The target is a DUF2087 domain-containing protein from Jiangella.

Target sequence, possibly a single domain of the protein: MGRVAADFPRLDGCLKNGRIATIPADDGLKAELGRLVMAALPRRDAYTERELTTELRELADEPVALRRLVVDLGLMERDPDGSRYWPAP

Starting binder sequence: SNMSRIEFYQVSRSIIREFRMTEEEAREFAVEFWKENIGEPDSEEEMQRMVSLSDFIIDVALNQ

This is the structural model for those sequences.
């Protein structure tokens, strides 16, 4: 009947053509996607909004949505005016 | 060197699992696979990116 782990592929369902194509609705998958993104970004003390969006565009079809996601997850922090972003401690 | 970092994640994870690599084998594989498919890391930043993504992949492949 199918395996007990009738798990769908973890992140693979949101990855297409070597890119992040969609953001999953499931909170656990969102958290895992965020961790993949942080691991795949260049290591920097901080990014401007433009720099971060440019790097995310290399990974994803919707880089602005992904930028919002990593902030919402607490993986990135930002200035109140959004001028600088940095990995959360 | 046409492989994206996301494709690198998917393919490396699958190979590490299929071959049942040890952690040491997986690290060696990931470095060589990166060099062949993404490119030689020619800066500290790119080196750290390779290490960071490889660590994530190895954790997923061996512990999940």

Every structure here is a computer model, and every binding outcome is a prediction drawn from those models, not a measurement.

## Candidate 1

With E45F and S52L, computed binding falls sharply. Both positions lie in the binder's third helix, where Glu45 forms a salt bridge with the target's Arg44 and Ser52 hydrogen-bonds to the backbone of its Ala39. The greasy replacements can do neither and make little contact of their own. The starting design remains the baseline.

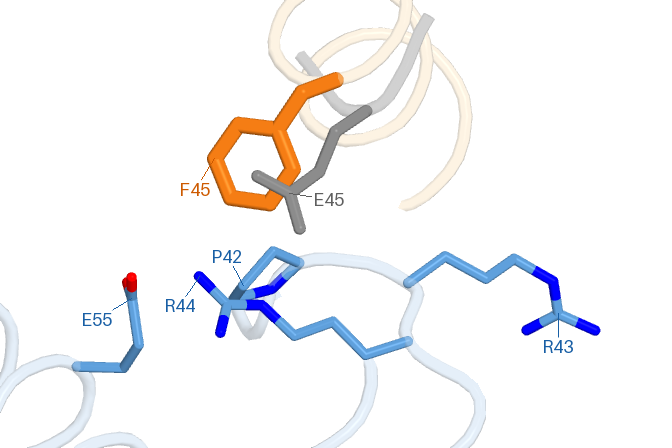
E45F near target Pro42, Arg43 and Arg44, with the old side chain in gray, the new one in orange and target residues in blue. Only one of the repeated predictions is pictured each time, with dashes for its possible hydrogen bonds; the description keeps to bonds found in a majority of the models.

## Candidate 2

E7P, F56I and Q64M send computed binding far down, leaving no reliable model of the complex. Binder Glu7 and Gln64 only graze the target, but Phe56 rests against its Arg35, Leu36 and Ala39. Isoleucine may cover that patch poorly, or proline may distort the binder's first helix.

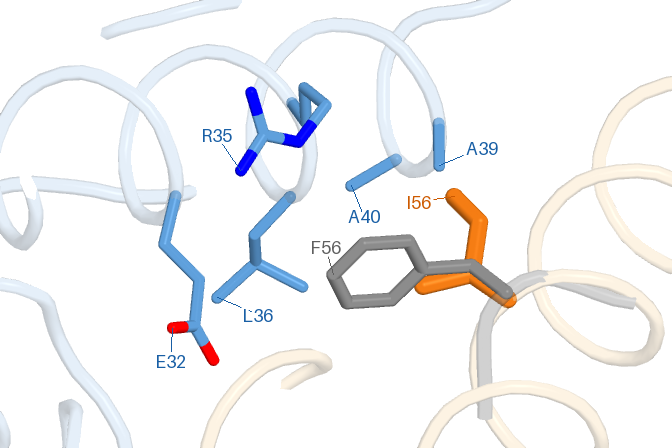
F56I overlaid on the earlier design's pose, beside target Arg35, Leu36 and Ala39.

## Candidate 3

R49E, S52L and L53M leave computed binding about level. Binder Glu49 gains a hydrogen bond to the backbone of target Arg43, and Met53 reaches target Leu36 as well as Ala39 and Ala40. However, the binder loses Ser52's hydrogen bond and Glu45's salt bridge. Gains and losses may cancel, and the baseline stays.

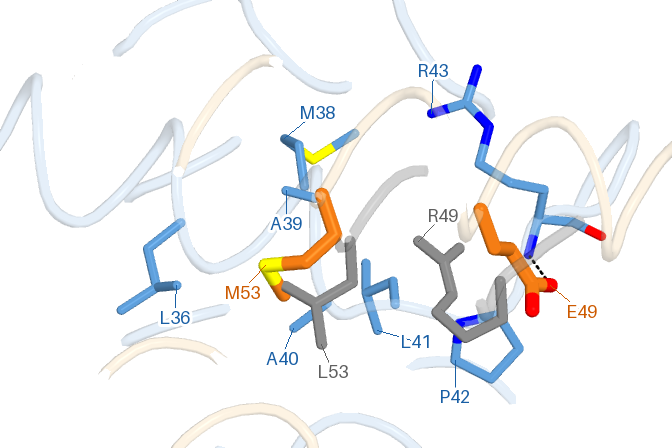
R49E and L53M with target Leu36 and the stretch from Met38 to Arg43.

## Candidate 4

Pairing R5N with R49Y brings computed binding down steeply, and the binder's placement becomes uncertain. In the baseline, binder Arg5 hydrogen-bonds to the backbone of target Ala40 and lies against Leu59, while binder Arg49 leans on target Pro42. Asparagine may be too short for the first job, though tyrosine could also be responsible.

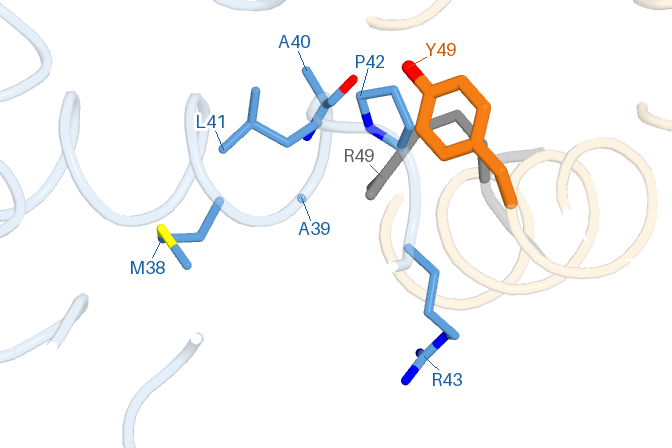
R49Y near target Ala40, Leu41, Pro42 and Arg43.

## Candidate 5

With S4T and F56Y, computed binding goes up. Binder Thr4, just before the first helix, keeps serine's hydrogen bond to the backbone of target Gly18. Binder Tyr56 covers target Arg35, Leu36 and Ala39, as phenylalanine does. The added methyl and hydroxyl may refine the fit, but the unchanged contacts do not explain the gain. Both mutations enter the baseline.

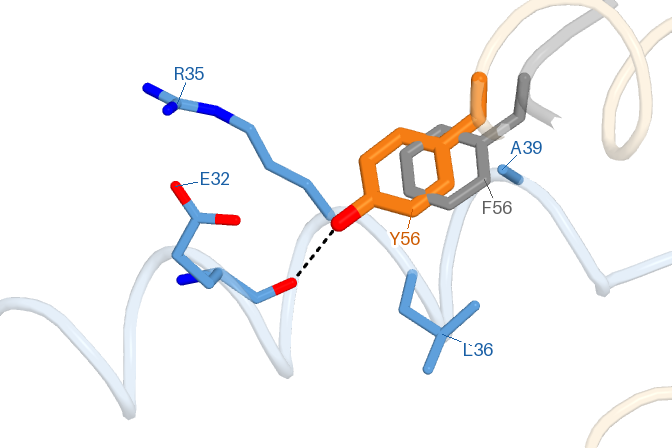
F56Y beside target Glu32, Arg35, Leu36 and Ala39.

## Candidate 6

V11A, E45D and Q48S raise computed binding. Binder position 11 has no lasting target contact before or after. The shorter Asp45 keeps the salt bridge to target Arg44, while binder Ser48 adds a hydrogen bond to the backbone of target Arg43. Elsewhere, binder Arg5 gains a salt bridge with target Glu55, and binder Ser52 trades its hydrogen bond for simple packing. Shorter side chains may seat the helix better against the target's loop. All three mutations are carried into the new baseline.

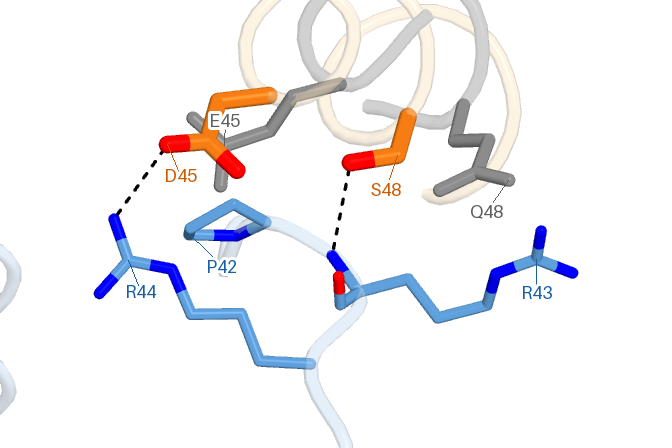
E45D and Q48S beside target Pro42, Arg43 and Arg44.

## Candidate 7

Computed binding drops a long way with R13W and S52A. Binder Arg13, in the first helix, forms a salt bridge with target Asp12; tryptophan instead lies against target Asp7, Phe8 and Pro9. Binder Ala52 only brushes target Ala39. The new aromatic contacts apparently cannot make up for what the two mutations remove.

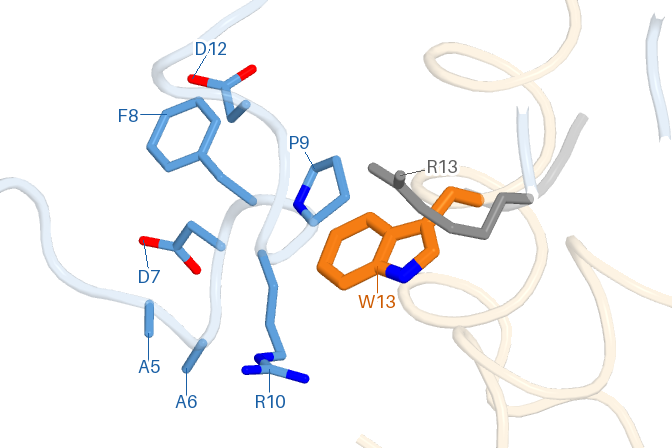
R13W with target Asp7, Phe8, Pro9 and Asp12.

## Candidate 8

D45E, S48Q and Y56F restore three starting residues, and computed binding goes down. Binder Glu45 and Phe56 keep the baseline's contacts at those positions. Gln48, however, lacks the hydrogen bond to target Arg43, and binder Arg5 loses its salt bridge with target Glu55. Either loss could contribute.

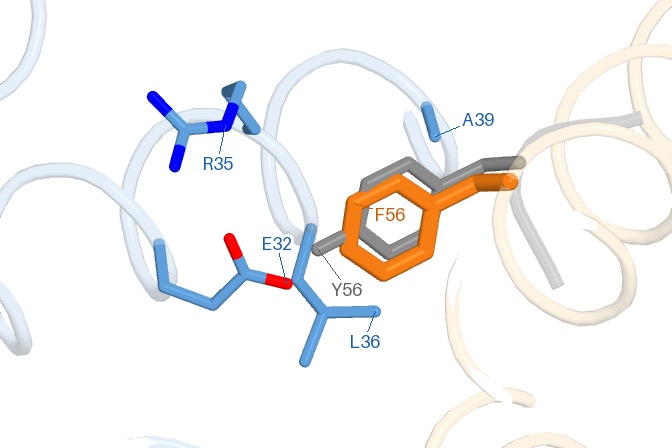
Y56F near target Arg35, Leu36 and Ala39.

## Candidate 9

When only S48Q and Y56F are made, computed binding falls heavily. The hydrogen bond from binder position 48 to target Arg43 disappears again, while the ring at 56 keeps its neighbors. This candidate differs from the previous one only in retaining Asp45, yet fares worse, so aspartate's value may depend on the residues around it.

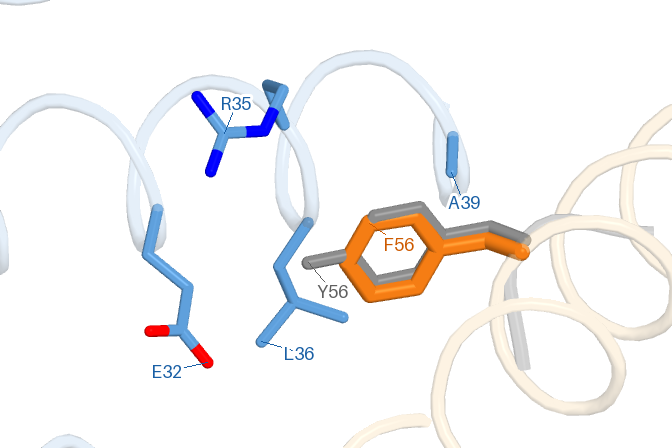
Y56F with target Glu32, Arg35, Leu36 and Ala39.

## Candidate 10

Q10D and Y56R cut computed binding severely, and no trustworthy pose emerges. Baseline Gln10 lies against target Leu15, an unpromising neighbor for a short acid. Arginine at binder position 56 removes the ring from target Leu36 and could put positive charge near target Arg35. Either mismatch might unsettle the interface.

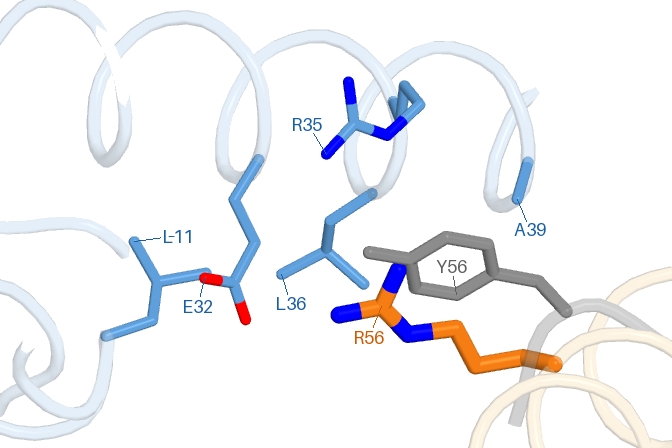
Y56R placed on the earlier design's pose, near target Glu32, Arg35 and Leu36.

## Candidate 11

Under E7R, D45L and S52F, computed binding is much lower. Binder Arg7 still touches target Gly18, and the bulky Phe52 finds no partner beyond target Ala39. The clearest loss is at binder position 45, where uncharged leucine gives up both target Pro42 and the salt bridge with Arg44.

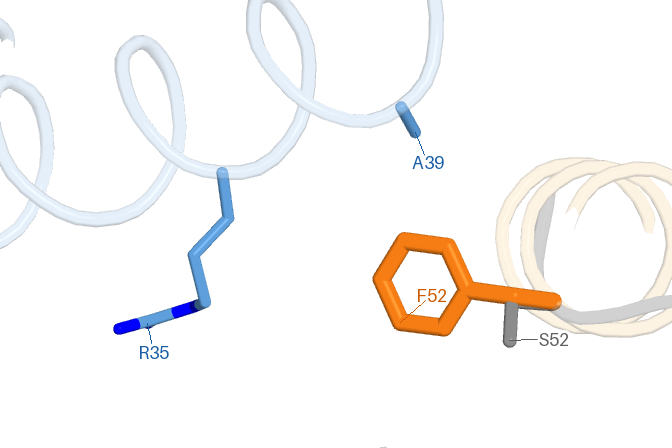
S52F near target Arg35 and Ala39, with the old binder superimposed on the new pose.

## Candidate 12

D45E with S48Q lowers computed binding. Binder Glu45 keeps its salt bridge, but Gln48 scarcely reaches target Arg43, and binder Arg5 again parts from target Glu55. Because Ala11 and Tyr56 remain, the drop points to the Asp45 and Ser48 pair as a contributor to candidate 6's gain.

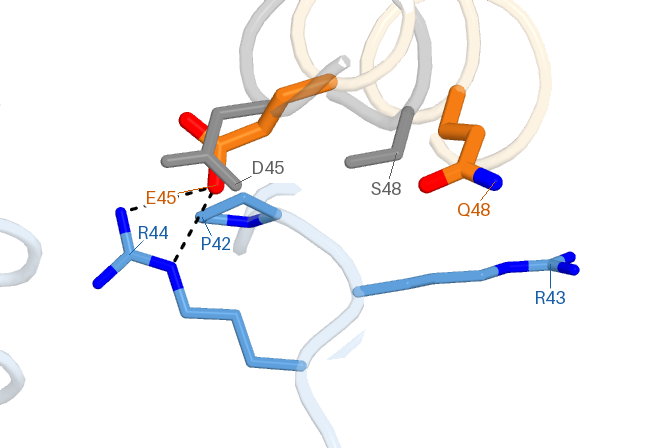
D45E and S48Q next to target Pro42, Arg43 and Arg44.

## Candidate 13

Two charge reversals, E7K and R49E, take computed binding far down. Binder Lys7 keeps its contact with target Gly18. Glu49 escapes arginine's repulsion from target Arg44 but forfeits its salt bridge with target Glu55, and binder Arg5 loses its links to both Glu55 and Ala40. Since candidate 3 tolerates Glu49, any cost of that residue seems to depend on context.

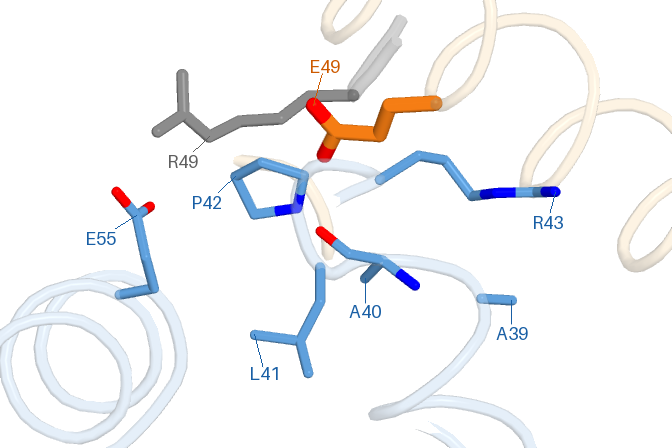
R49E among target Ala40, Leu41, Pro42 and Glu55.

## Candidate 14

R13Q, L53F and Y56K produce a large fall in computed binding, with no dependable placement of the binder. Glutamine cannot keep the salt bridge to target Asp12, and lysine replaces the ring beside target Arg35. Phenylalanine may also crowd target Ala39 and Ala40, where binder Leu53 normally sits. These effects cannot be separated.

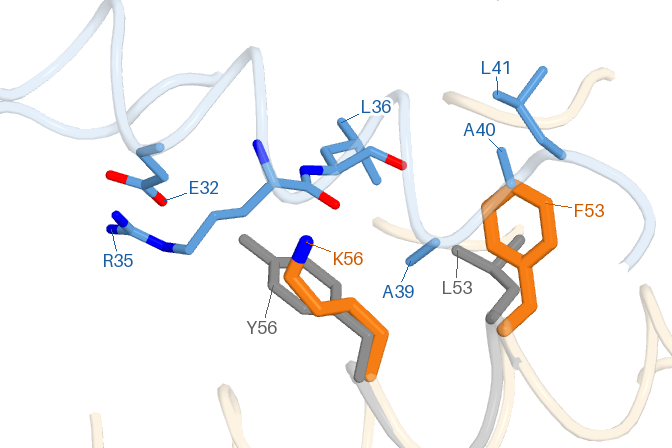
Y56K and L53F overlaid on the earlier design's pose, near target Arg35, Leu36, Ala39 and Ala40.

## Candidate 15

Computed binding declines with Y9F, E36K and Y56F. Both binder rings lose a hydroxyl but keep their contacts, Phe9 with target Leu15 and Leu36, and Phe56 with target Arg35, Leu36 and Ala39. Binder position 36, in the second helix, has no stable target contact either way. The contacts leave this decline unexplained.

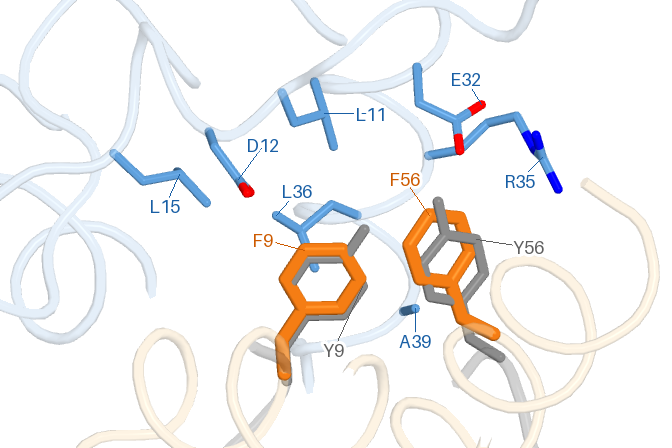
Y56F and Y9F around target Leu15, Arg35, Leu36 and Ala39.

## Candidate 16

R5A, D45S and L53M push computed binding down a great deal. Binder Ala5 cannot reproduce arginine's bonds to target Ala40 and Glu55, and Ser45 has no charge for target Arg44. Binder Ser48 and Arg49 also lose their polar links. Met53 again reaches target Leu36, but extra packing seems a poor exchange for this network.

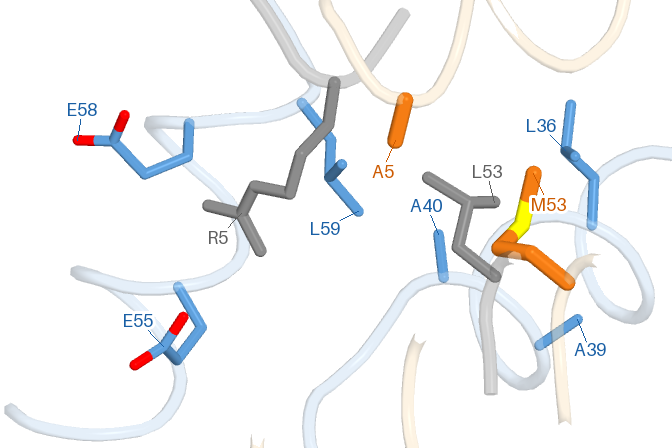
L53M and R5A with target Leu36, Ala40, Glu55 and Leu59.

## Candidate 17

With E7Y and S48N, computed binding sinks far below the baseline. Binder Tyr7 touches only target Gly18, as glutamate does. Asn48 hardly meets target Arg43 and lacks serine's hydrogen bond. Neither amide tried at binder position 48 makes that bond, suggesting that the site suits a small hydroxyl, although Tyr7 may share the blame.

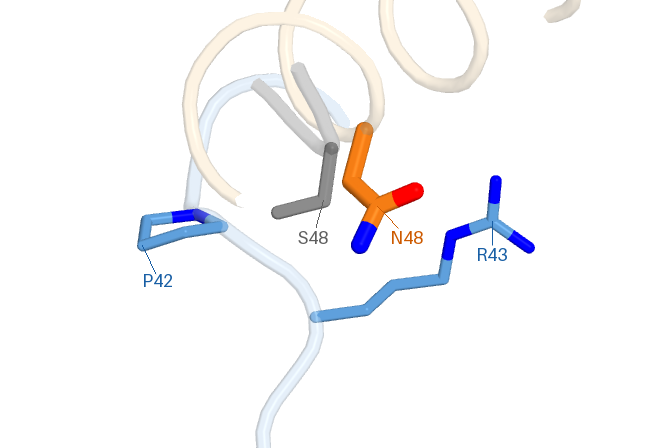
S48N beside target Pro42 and Arg43.

## Candidate 18

T4S, R13K and D45E are all conservative, yet computed binding goes down sharply. Binder Ser4 keeps the hydrogen bond to target Gly18 but loses threonine's packing. Lys13, though positive, does not hold target Asp12, perhaps because it lacks arginine's reach and forked tip. Binder Glu45 still pairs with target Arg44 but comes close to the like-charged target Glu55.

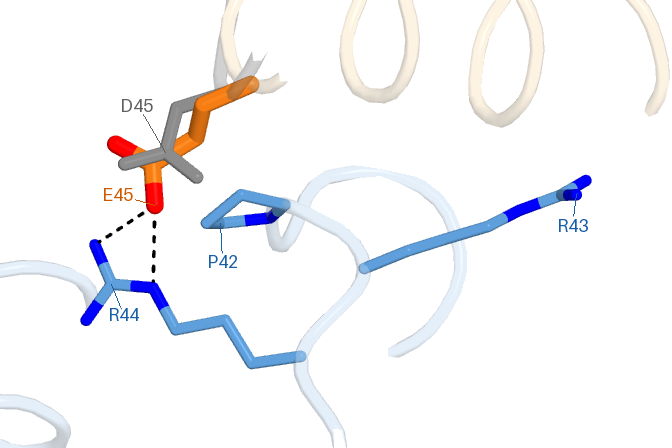
D45E near target Pro42, Arg43 and Arg44.

## What this target wants

The best design is candidate 6, which carries S4T, V11A, E45D, Q48S and F56Y. Its modeled interface is confident, and its computed binding is far above that of the starting design.

Final binder sequence: SNMTRIEFYQASRSIIREFRMTEEEAREFAVEFWKENIGEPDSEDEMSRMVSLSDYIIDVALNQ

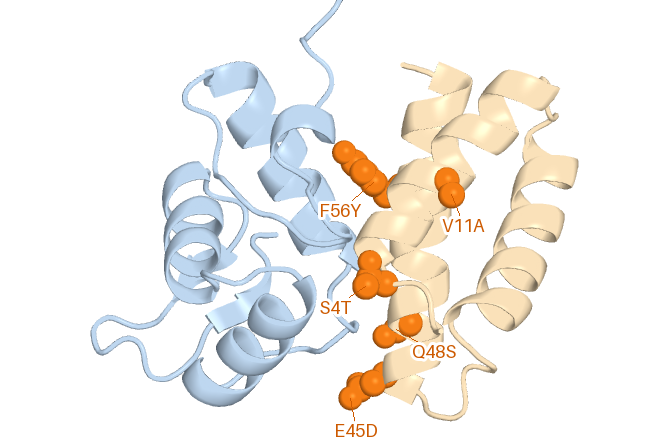
The whole final complex, with the target in pale blue, the binder in pale orange and side chains that differ from the start as orange spheres.

The predictions favor a nonpolar center held by the binder's first and third helices. Binder Ile6, Tyr9 and Gln10 gather around target Leu15, while Leu53 and an aromatic ring at 56, tyrosine in the best design, cover the target's helix from Arg35 to Ala40.

Around that center, they favor specific polar partners: threonine at binder position 4 for target Gly18, arginine at 5 for Ala40 and Glu55, arginine at 13 for Asp12, and an acid at 45 for Arg44. Aspartate at 45 does best alongside serine at 48, which bonds to the backbone of target Arg43. Binder Arg49 also pairs with target Glu55, though that position, like 52, can tolerate change in some settings.

The predictions argue against uncharged residues at 45, amides in place of Ser48, replacing Arg5 or Arg13, and aliphatic or positive side chains at 56. Because every candidate combines mutations, these preferences are inferences from recurring patterns.